The nanobody in this study covers a patch of the cellulose biosynthesis protein BcsQ where several helices meet exposed loops, a surface that mixes hydrophobic side chains, charged groups and accessible backbone. All structures and binding outcomes here are computed, and none has been measured in an experiment.

Target sequence: MAIIALVAAKGSPGVTTSALACALTWHRRLVLAECDPAGGSLLAGFLGGTLDGPRGIGELAVGELRDGNLEATFWSQLVDLDAPKRERLLLPGVVDPAQAGSVTPLWQRFADFFTELDHGDPPYDVLVDCGRLHVPGPPWPLLRAASVVLVVTRARLPEVSATRALVRAIQRDFTEHRVAPGALRLLLVGGGHGRGEISKALQLPVIARLPHDPRTAEVLTLGGTVRVGRPLLRAASELEVPIGALLDRRRARLAWPVTQEVPNAV

Starting nanobody: QVQLVETGGGLVQPGGSLKLSCAASGSNFRNYNMGWYRQAPGKQRELVATMRINVASDSEDSVKGRFTISRDNAKNTVYLQMNSLKPEDTAVYYCNAANLLSPEGNYWGQGTQVTVSS

Here is the predicted structure of the unmutated complex.
Amino acid sequence: MAIIALVAAKGSPGVTTSALACALTWHRRLVLAECDPAGGSLLAGFLGGTLDGPRGIGELAVGELRDGNLEATFWSQLVDLDAPKRERLLLPGVVDPAQAGSVTPLWQRFADFFTELDHGDPPYDVLVDCGRLHVPGPPWPLLRAASVVLVVTRARLPEVSATRALVRAIQRDFTEHRVAPGALRLLLVGGGHGRGEISKALQLPVIARLPHDPRTAEVLTLGGTVRVGRPLLRAASELEVPIGALLDRRRARLAWPVTQEVPNAV
Amino acid sequence: QVQLVETGGGLVQPGGSLKLSCAASGSNFRNYNMGWYRQAPGKQRELVATMRINVASDSEDSVKGRFTISRDNAKNTVYLQMNSLKPEDTAVYYCNAANLLSPEGNYWGQGTQVTVSS
Repeated sequence: MAIIALVAAKGSPGVTTSALACALTWHRRLVLAECDPAGGSLLAGFLGGTLDGPRGIGELAVGELRDGNLEATFWSQLVDLDAPKRERLLLPGVVDPAQAGSVTPLWQRFADFFTELDHGDPPYDVLVDCGRLHVPGPPWPLLRAASVVLVVTRARLPEVSATRALVRAIQRDFTEHRVAPGALRLLLVGGGHGRGEISKALQLPVIARLPHDPRTAEVLTLGGTVRVGRPLLRAASELEVPIGALLDRRRARLAWPVTQEVPNAV
Repeated sequence: QVQLVETGGGLVQPGGSLKLSCAASGSNFRNYNMGWYRQAPGKQRELVATMRINVASDSEDSVKGRFTISRDNAKNTVYLQMNSLKPEDTAVYYCNAANLLSPEGNYWGQGTQVTVSS
């Protein structure tokens, strides 16, 4: 598996909630990385602000710039959401604003490192919460490295305009940087217009819809006890299947070179 | 740093019930996932029930519907309610506390014996 990035337009809710719902229900080994340049919210919100000591990507960035120690320190900065199994890990985002400047120059370094986690023993998928892309210092290297990019949007016409601008910006950036095509898909949240109508309006396929489940979304945002059987978490658990299918198609394409030739026996 | 003490084990007839308690010594019980494991003679230790921080509890298929894990954060205590006990439930039951931040923060109690026999 590889990097799966979630991103949203300005004013669109649900990217962090969707990412966390997927992480809590993922069946493979996963790192959920909060890479929102505006900062992470899961330590203070979902985890209640009660964990000891500084943790996360801000600490990694400072240590990398000082000592080049990302490989040595990465695993110590994670929160094990299913402890002691270490199968659903969280890399918390920036909490201390003083560290935000350290993270921005390292997005490419993090993209390269996250890509290598798929080749580890054991391997990990990386689900990246990129937040809302309009903020200064966007994690463009993570989007470029992703095998799947999920644009999270409500299925309502006011949100479609902002989301269209985001989709165009991503497509332009990928063209300008000659990025090999990843799968760019819509992830709808809540009720509203049908997936066919939104897909046509944005000229992108819809991978899934996560249901309106405000009670669960509130718990994921503010803390408390989630129930895995709730509609949002059931739908997030099922999302792994179509994501896996996209990743399998990409691996099959990359594993068979277009011009591979077998040397002739003499 | 974290010490776990299990209580509530004993001898019970088939079909009976027991409630195990695990008292944790420490000021910040909320940063730990809790679990109950059991080990029958000659067998490997197996997970029975888990309570992840911020996720509703779950029980393993072998005991589903019969065993329920619960937590009282004010008392730093986790419980295992065991109903409809069978002879195959006979084992030493262990409480586990796993720190979300540190792999080295994985603590076990000394265990409590549960014996289900006529």

Residues are numbered sequentially along each chain, without an antibody numbering scheme. Each round substitutes nanobody residues in the running best, which is initially the starting design.

Is L100R predicted to bind better than the running best, worse, or the same? About the same. In CDR3, leucine rests against target V79 and A83. Arginine trades those contacts for packing on target D80 and a hydrogen bond to target T50, while keeping the backbone hydrogen bond with D80. The gains and losses seem to cancel, and leucine stays.

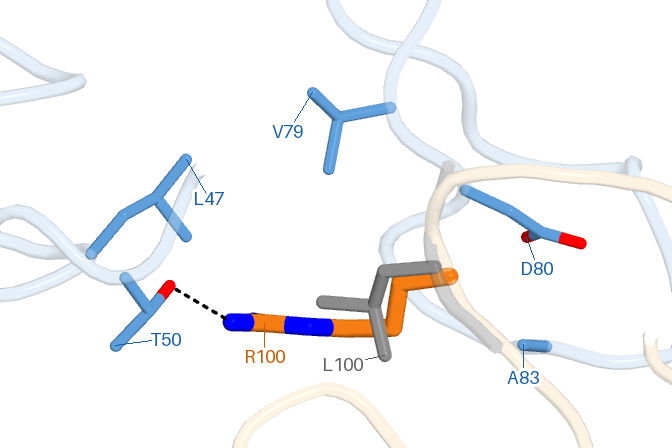
L100R near target T50, V79, D80 and A83, with the old side chain gray, the new one orange and target residues blue. Only one of the repeated predictions is pictured each time, with dashes for its possible hydrogen bonds; some don't hold up in repeat predictions, and the text doesn't count them.

How does L101F compare with the running best in predicted affinity? It comes out ahead. Leucine at this CDR3 position touches target L51, R55 and V79. Phenylalanine gives up the packing on R55 but keeps the other two contacts and the hydrogen bond from its backbone to R55. Its broad ring may fill this hydrophobic spot better, and nanobody N54 also gains a hydrogen bond to the backbone of target G224. L101F is carried forward.

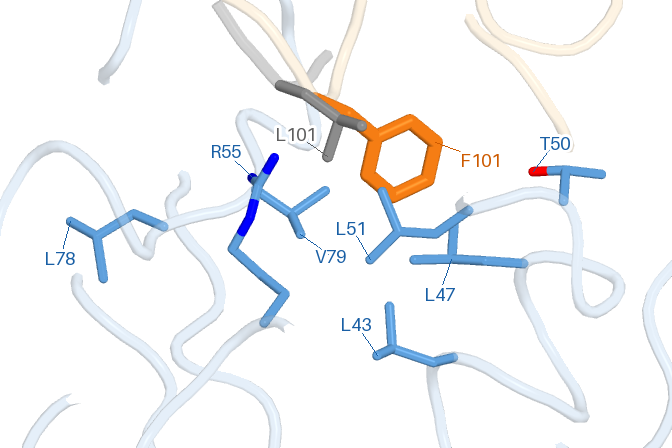
L101F among target L43, L47, L51, R55 and V79.

Should I53M count as a predicted downgrade? No, it is essentially a lateral move. Isoleucine, in CDR2, has no consistent contact with the target, whereas the longer methionine reaches target F46 and L47. Nanobody R52 also forms a salt bridge with target D82, while nanobody N31 loses a hydrogen bond to target T50. The new contacts bring no clear benefit, so isoleucine stays.

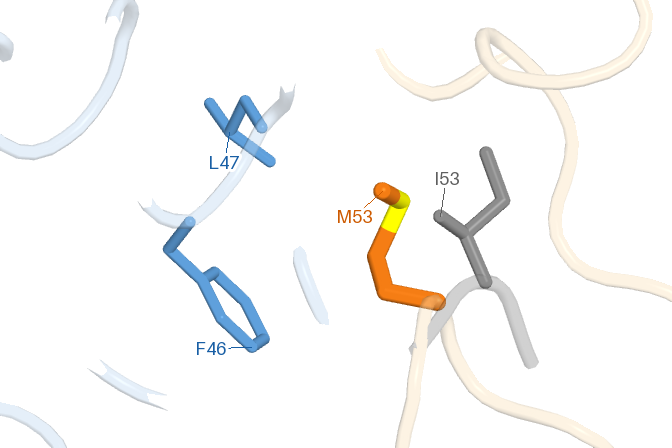
I53M beside target F46 and L47.

What does L100K do to the modelled strength of the complex? It weakens it. Lysine keeps the backbone hydrogen bond with target D80 but loses leucine's packing on V79 and D80, and nanobody N31 and N54 each lose a hydrogen bond. Since arginine was tolerated, positive charge alone is an unlikely cause. More probably, lysine replaces none of the contacts it gives up.

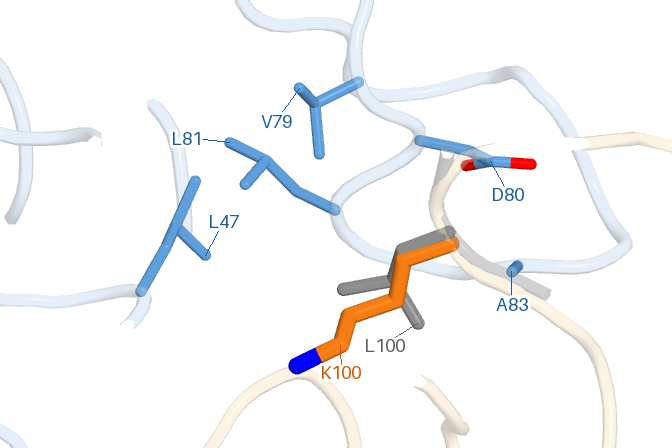
L100K near target V79, D80 and L81.

Does V55I make predicted binding better, worse, or no different? It makes little difference. Valine in CDR2 lies against target V226, and isoleucine keeps that contact while extending to target L24. There appears to be room for the extra carbon but little reward for it, and valine is retained.

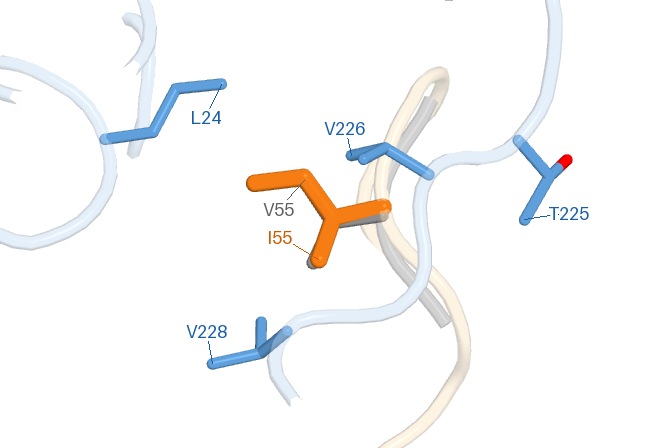
V55I near target L24, V226 and V228.

Where does R52D stand against the running best in predicted affinity? It falls far short. This CDR2 arginine rests on target D82, close to the like charge of target R88. Aspartate might seem a partner for R88, but the variant has no reliable bound arrangement to inspect. Repulsion from D82, together with the loss of a long side chain's packing, is a plausible explanation.

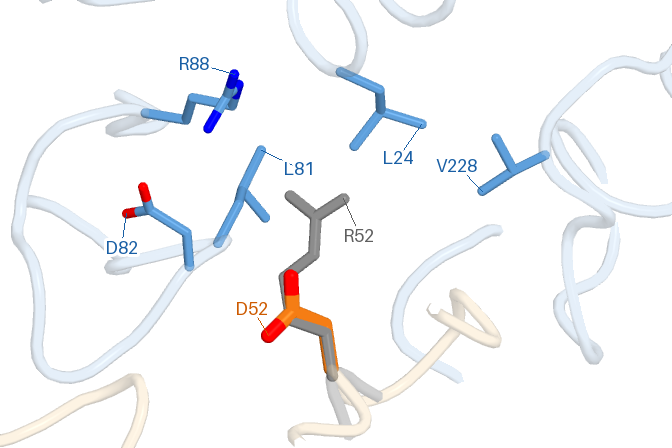
R52D near target L81, D82 and R88.

Is N33T a step down in predicted binding? Yes, a large one. In CDR1, asparagine hydrogen bonds to the backbone of target L81 and A83. Threonine still touches A83 but makes neither bond, and nanobody L100 loses its contact with target V79. The shorter side chain probably cannot reach the backbone groups that the amide holds.

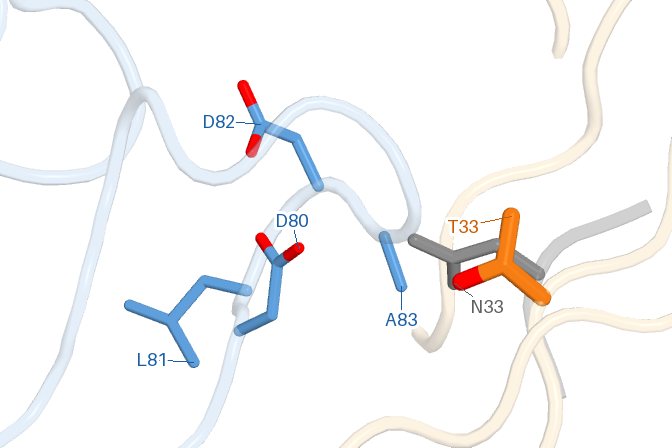
N33T beside the target loop from D80 to A83.

What effect does A56S+L100G have on the predicted strength of the complex? It weakens it greatly, leaving no trustworthy model of the binding. In the running best, CDR2's A56 pairs backbone to backbone with target V226 and touches R227, while L100 lies on target V79 and D80. Serine adds polarity, and glycine removes a side chain and may loosen CDR3. Either substitution, or both, could be responsible.

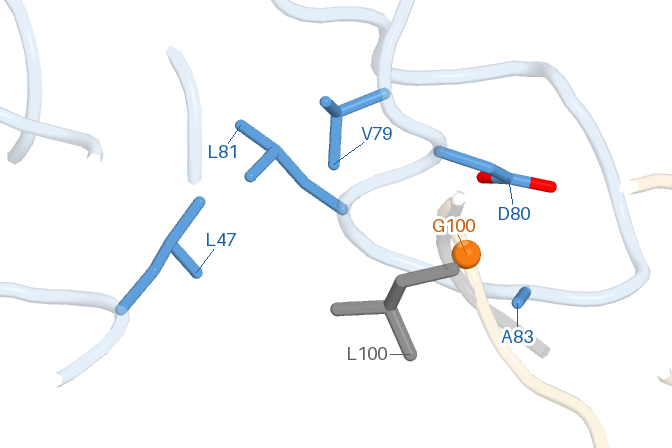
L100G, one of the two substitutions, near target V79, D80 and L81.

Is R30S+L100F expected to bind better, worse, or the same? Much worse, and its placement on the target is uncertain. Serine shortens a CDR1 side chain that leaned on target T50, and phenylalanine puts a rigid ring where leucine met target V79 and D80. Lost contact and crowding are both possible, but neither substitution is tested alone.

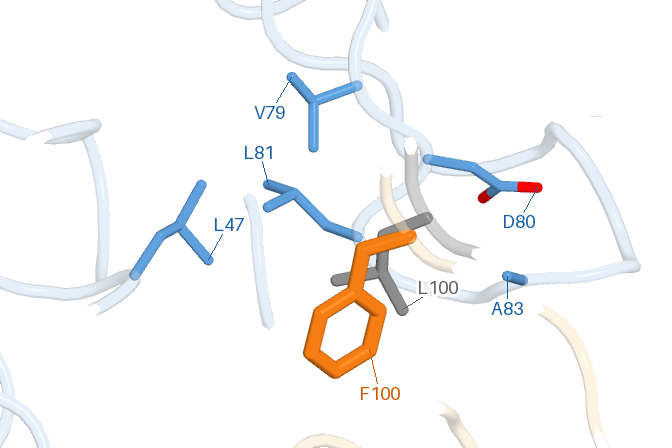
L100F, one of the two substitutions, near target L47, V79 and D80.

How does F101I measure up in predicted affinity? It trails the running best. Isoleucine touches target L51 and R55 but loses phenylalanine's contact with V79 and the hydrogen bond from its backbone to R55. Leucine made both of those, so hydrophobicity alone seems insufficient. Branching next to the backbone may be the wrong shape here.

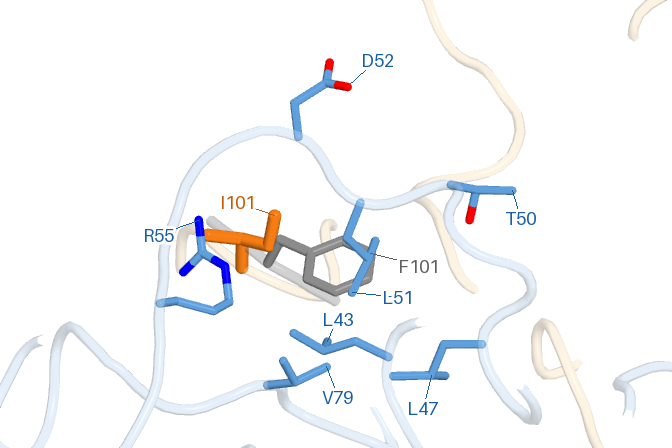
F101I among target L51, R55 and V79.

Would R52I be a downgrade in predicted binding? No, an upgrade. Isoleucine keeps the contact with target D82 and removes the positive charge near R88. Nearby, nanobody I53 takes over from N54 against target F46, and nanobody A56 adds a backbone hydrogen bond with target V228. Given the aspartate result, an uncharged side chain probably suits a spot flanked by opposite charges. R52I joins L101F in the running best.

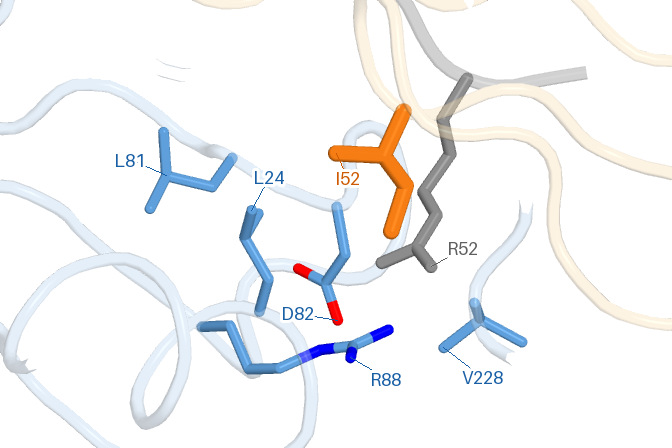
R52I near target L24, D82 and R88.

What does N99V do to the computed strength of the complex? It weakens it sharply. Both asparagine and valine at this CDR3 position only graze target A83, so direct contacts do not explain the drop. Farther away, nanobody M51 and V55 lose contact with target T225 and V226, respectively. Asparagine may help set the loop's shape, though that is conjecture.

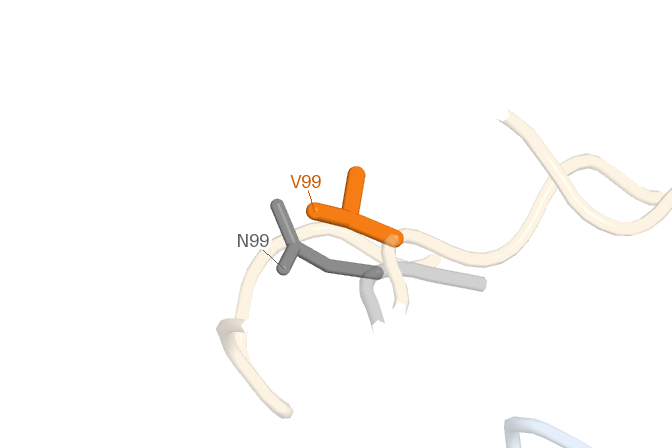
N99V, with no target residue close enough to be drawn.

With R52I in place, is I53M predicted to be better, worse, or the same? Much the same. Isoleucine now already reaches target F46 and L47, and methionine touches the same pair. One hydrophobic side chain apparently stands in for the other, and the running best is unchanged.

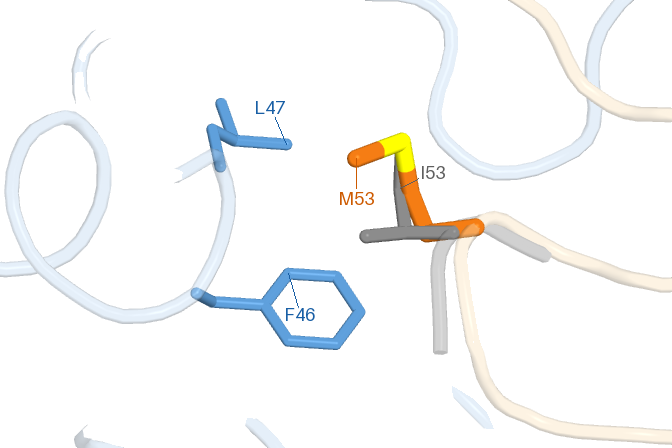
I53M against target F46 and L47 in the design carrying R52I.

How does I53M+L100R compare with the running best in predicted affinity? It outperforms it, and both substitutions are kept. Methionine now adds target L24 and L81 to the F46 and L47 that isoleucine touched. Arginine gives up leucine's contact with target V79, packs along D80 and L81, and preserves the backbone hydrogen bond with D80. I53M alone changed little in this background, and L100R alone changed little in the starting design. The two may cooperate around L81, but neither can be given sole credit.

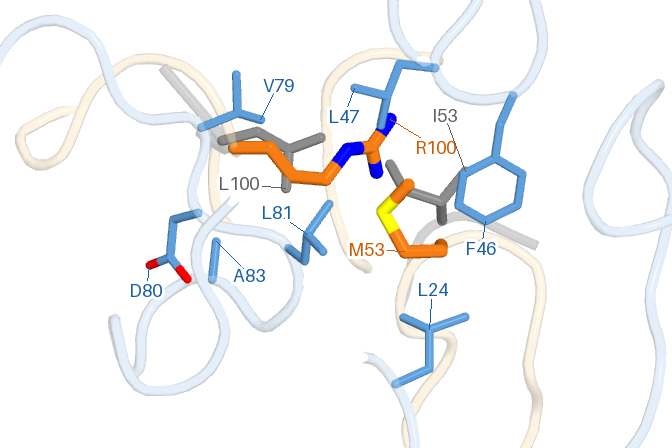
I53M+L100R around target L24, F46, L47, D80 and L81.

The best design overall carries R52I+I53M+L100R+L101F. It is predicted to bind far better than the starting nanobody, and its interface is modelled with confidence.

Final nanobody: QVQLVETGGGLVQPGGSLKLSCAASGSNFRNYNMGWYRQAPGKQRELVATMIMNVASDSEDSVKGRFTISRDNAKNTVYLQMNSLKPEDTAVYYCNAANRFSPEGNYWGQGTQVTVSS

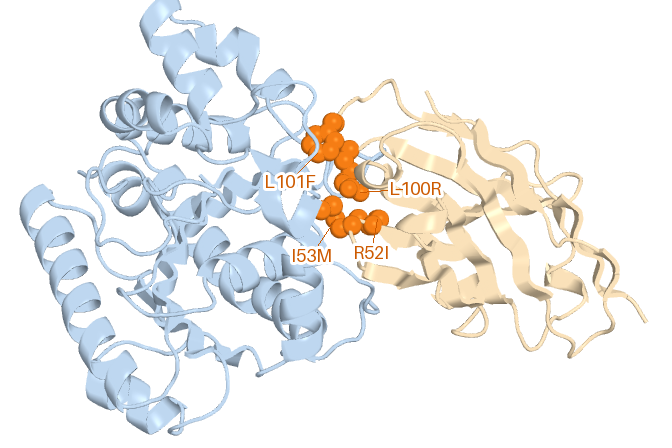
The whole final complex, with the target pale blue, the nanobody pale orange and the side chains that differ from the start as orange spheres.

On this target, the predictions favor hydrophobic packing framed by hydrogen bonds to exposed backbone. Nanobody position 101 does best with phenylalanine, which ends up against target L43, L47 and V79. Position 52 prefers uncharged isoleucine beside target D82. Methionine at 53 and arginine at 100 work as a pair, covering target L24, F46, L47, D80 and L81. The final model also has nanobody N33 bonding to the backbone of target L81 and A83, nanobody N54 and A56 pairing with the backbone of target V226 and V228, and nanobody D58 forming a salt bridge with target R227.

The predictions argue against aspartate at nanobody position 52, threonine at 33, lysine at 100, isoleucine at 101 and valine at 99, despite that position's marginal contact. They also disfavor A56S+L100G and R30S+L100F as pairs. Extra hydrophobic contact, as with isoleucine at 55, does not by itself promise stronger predicted binding.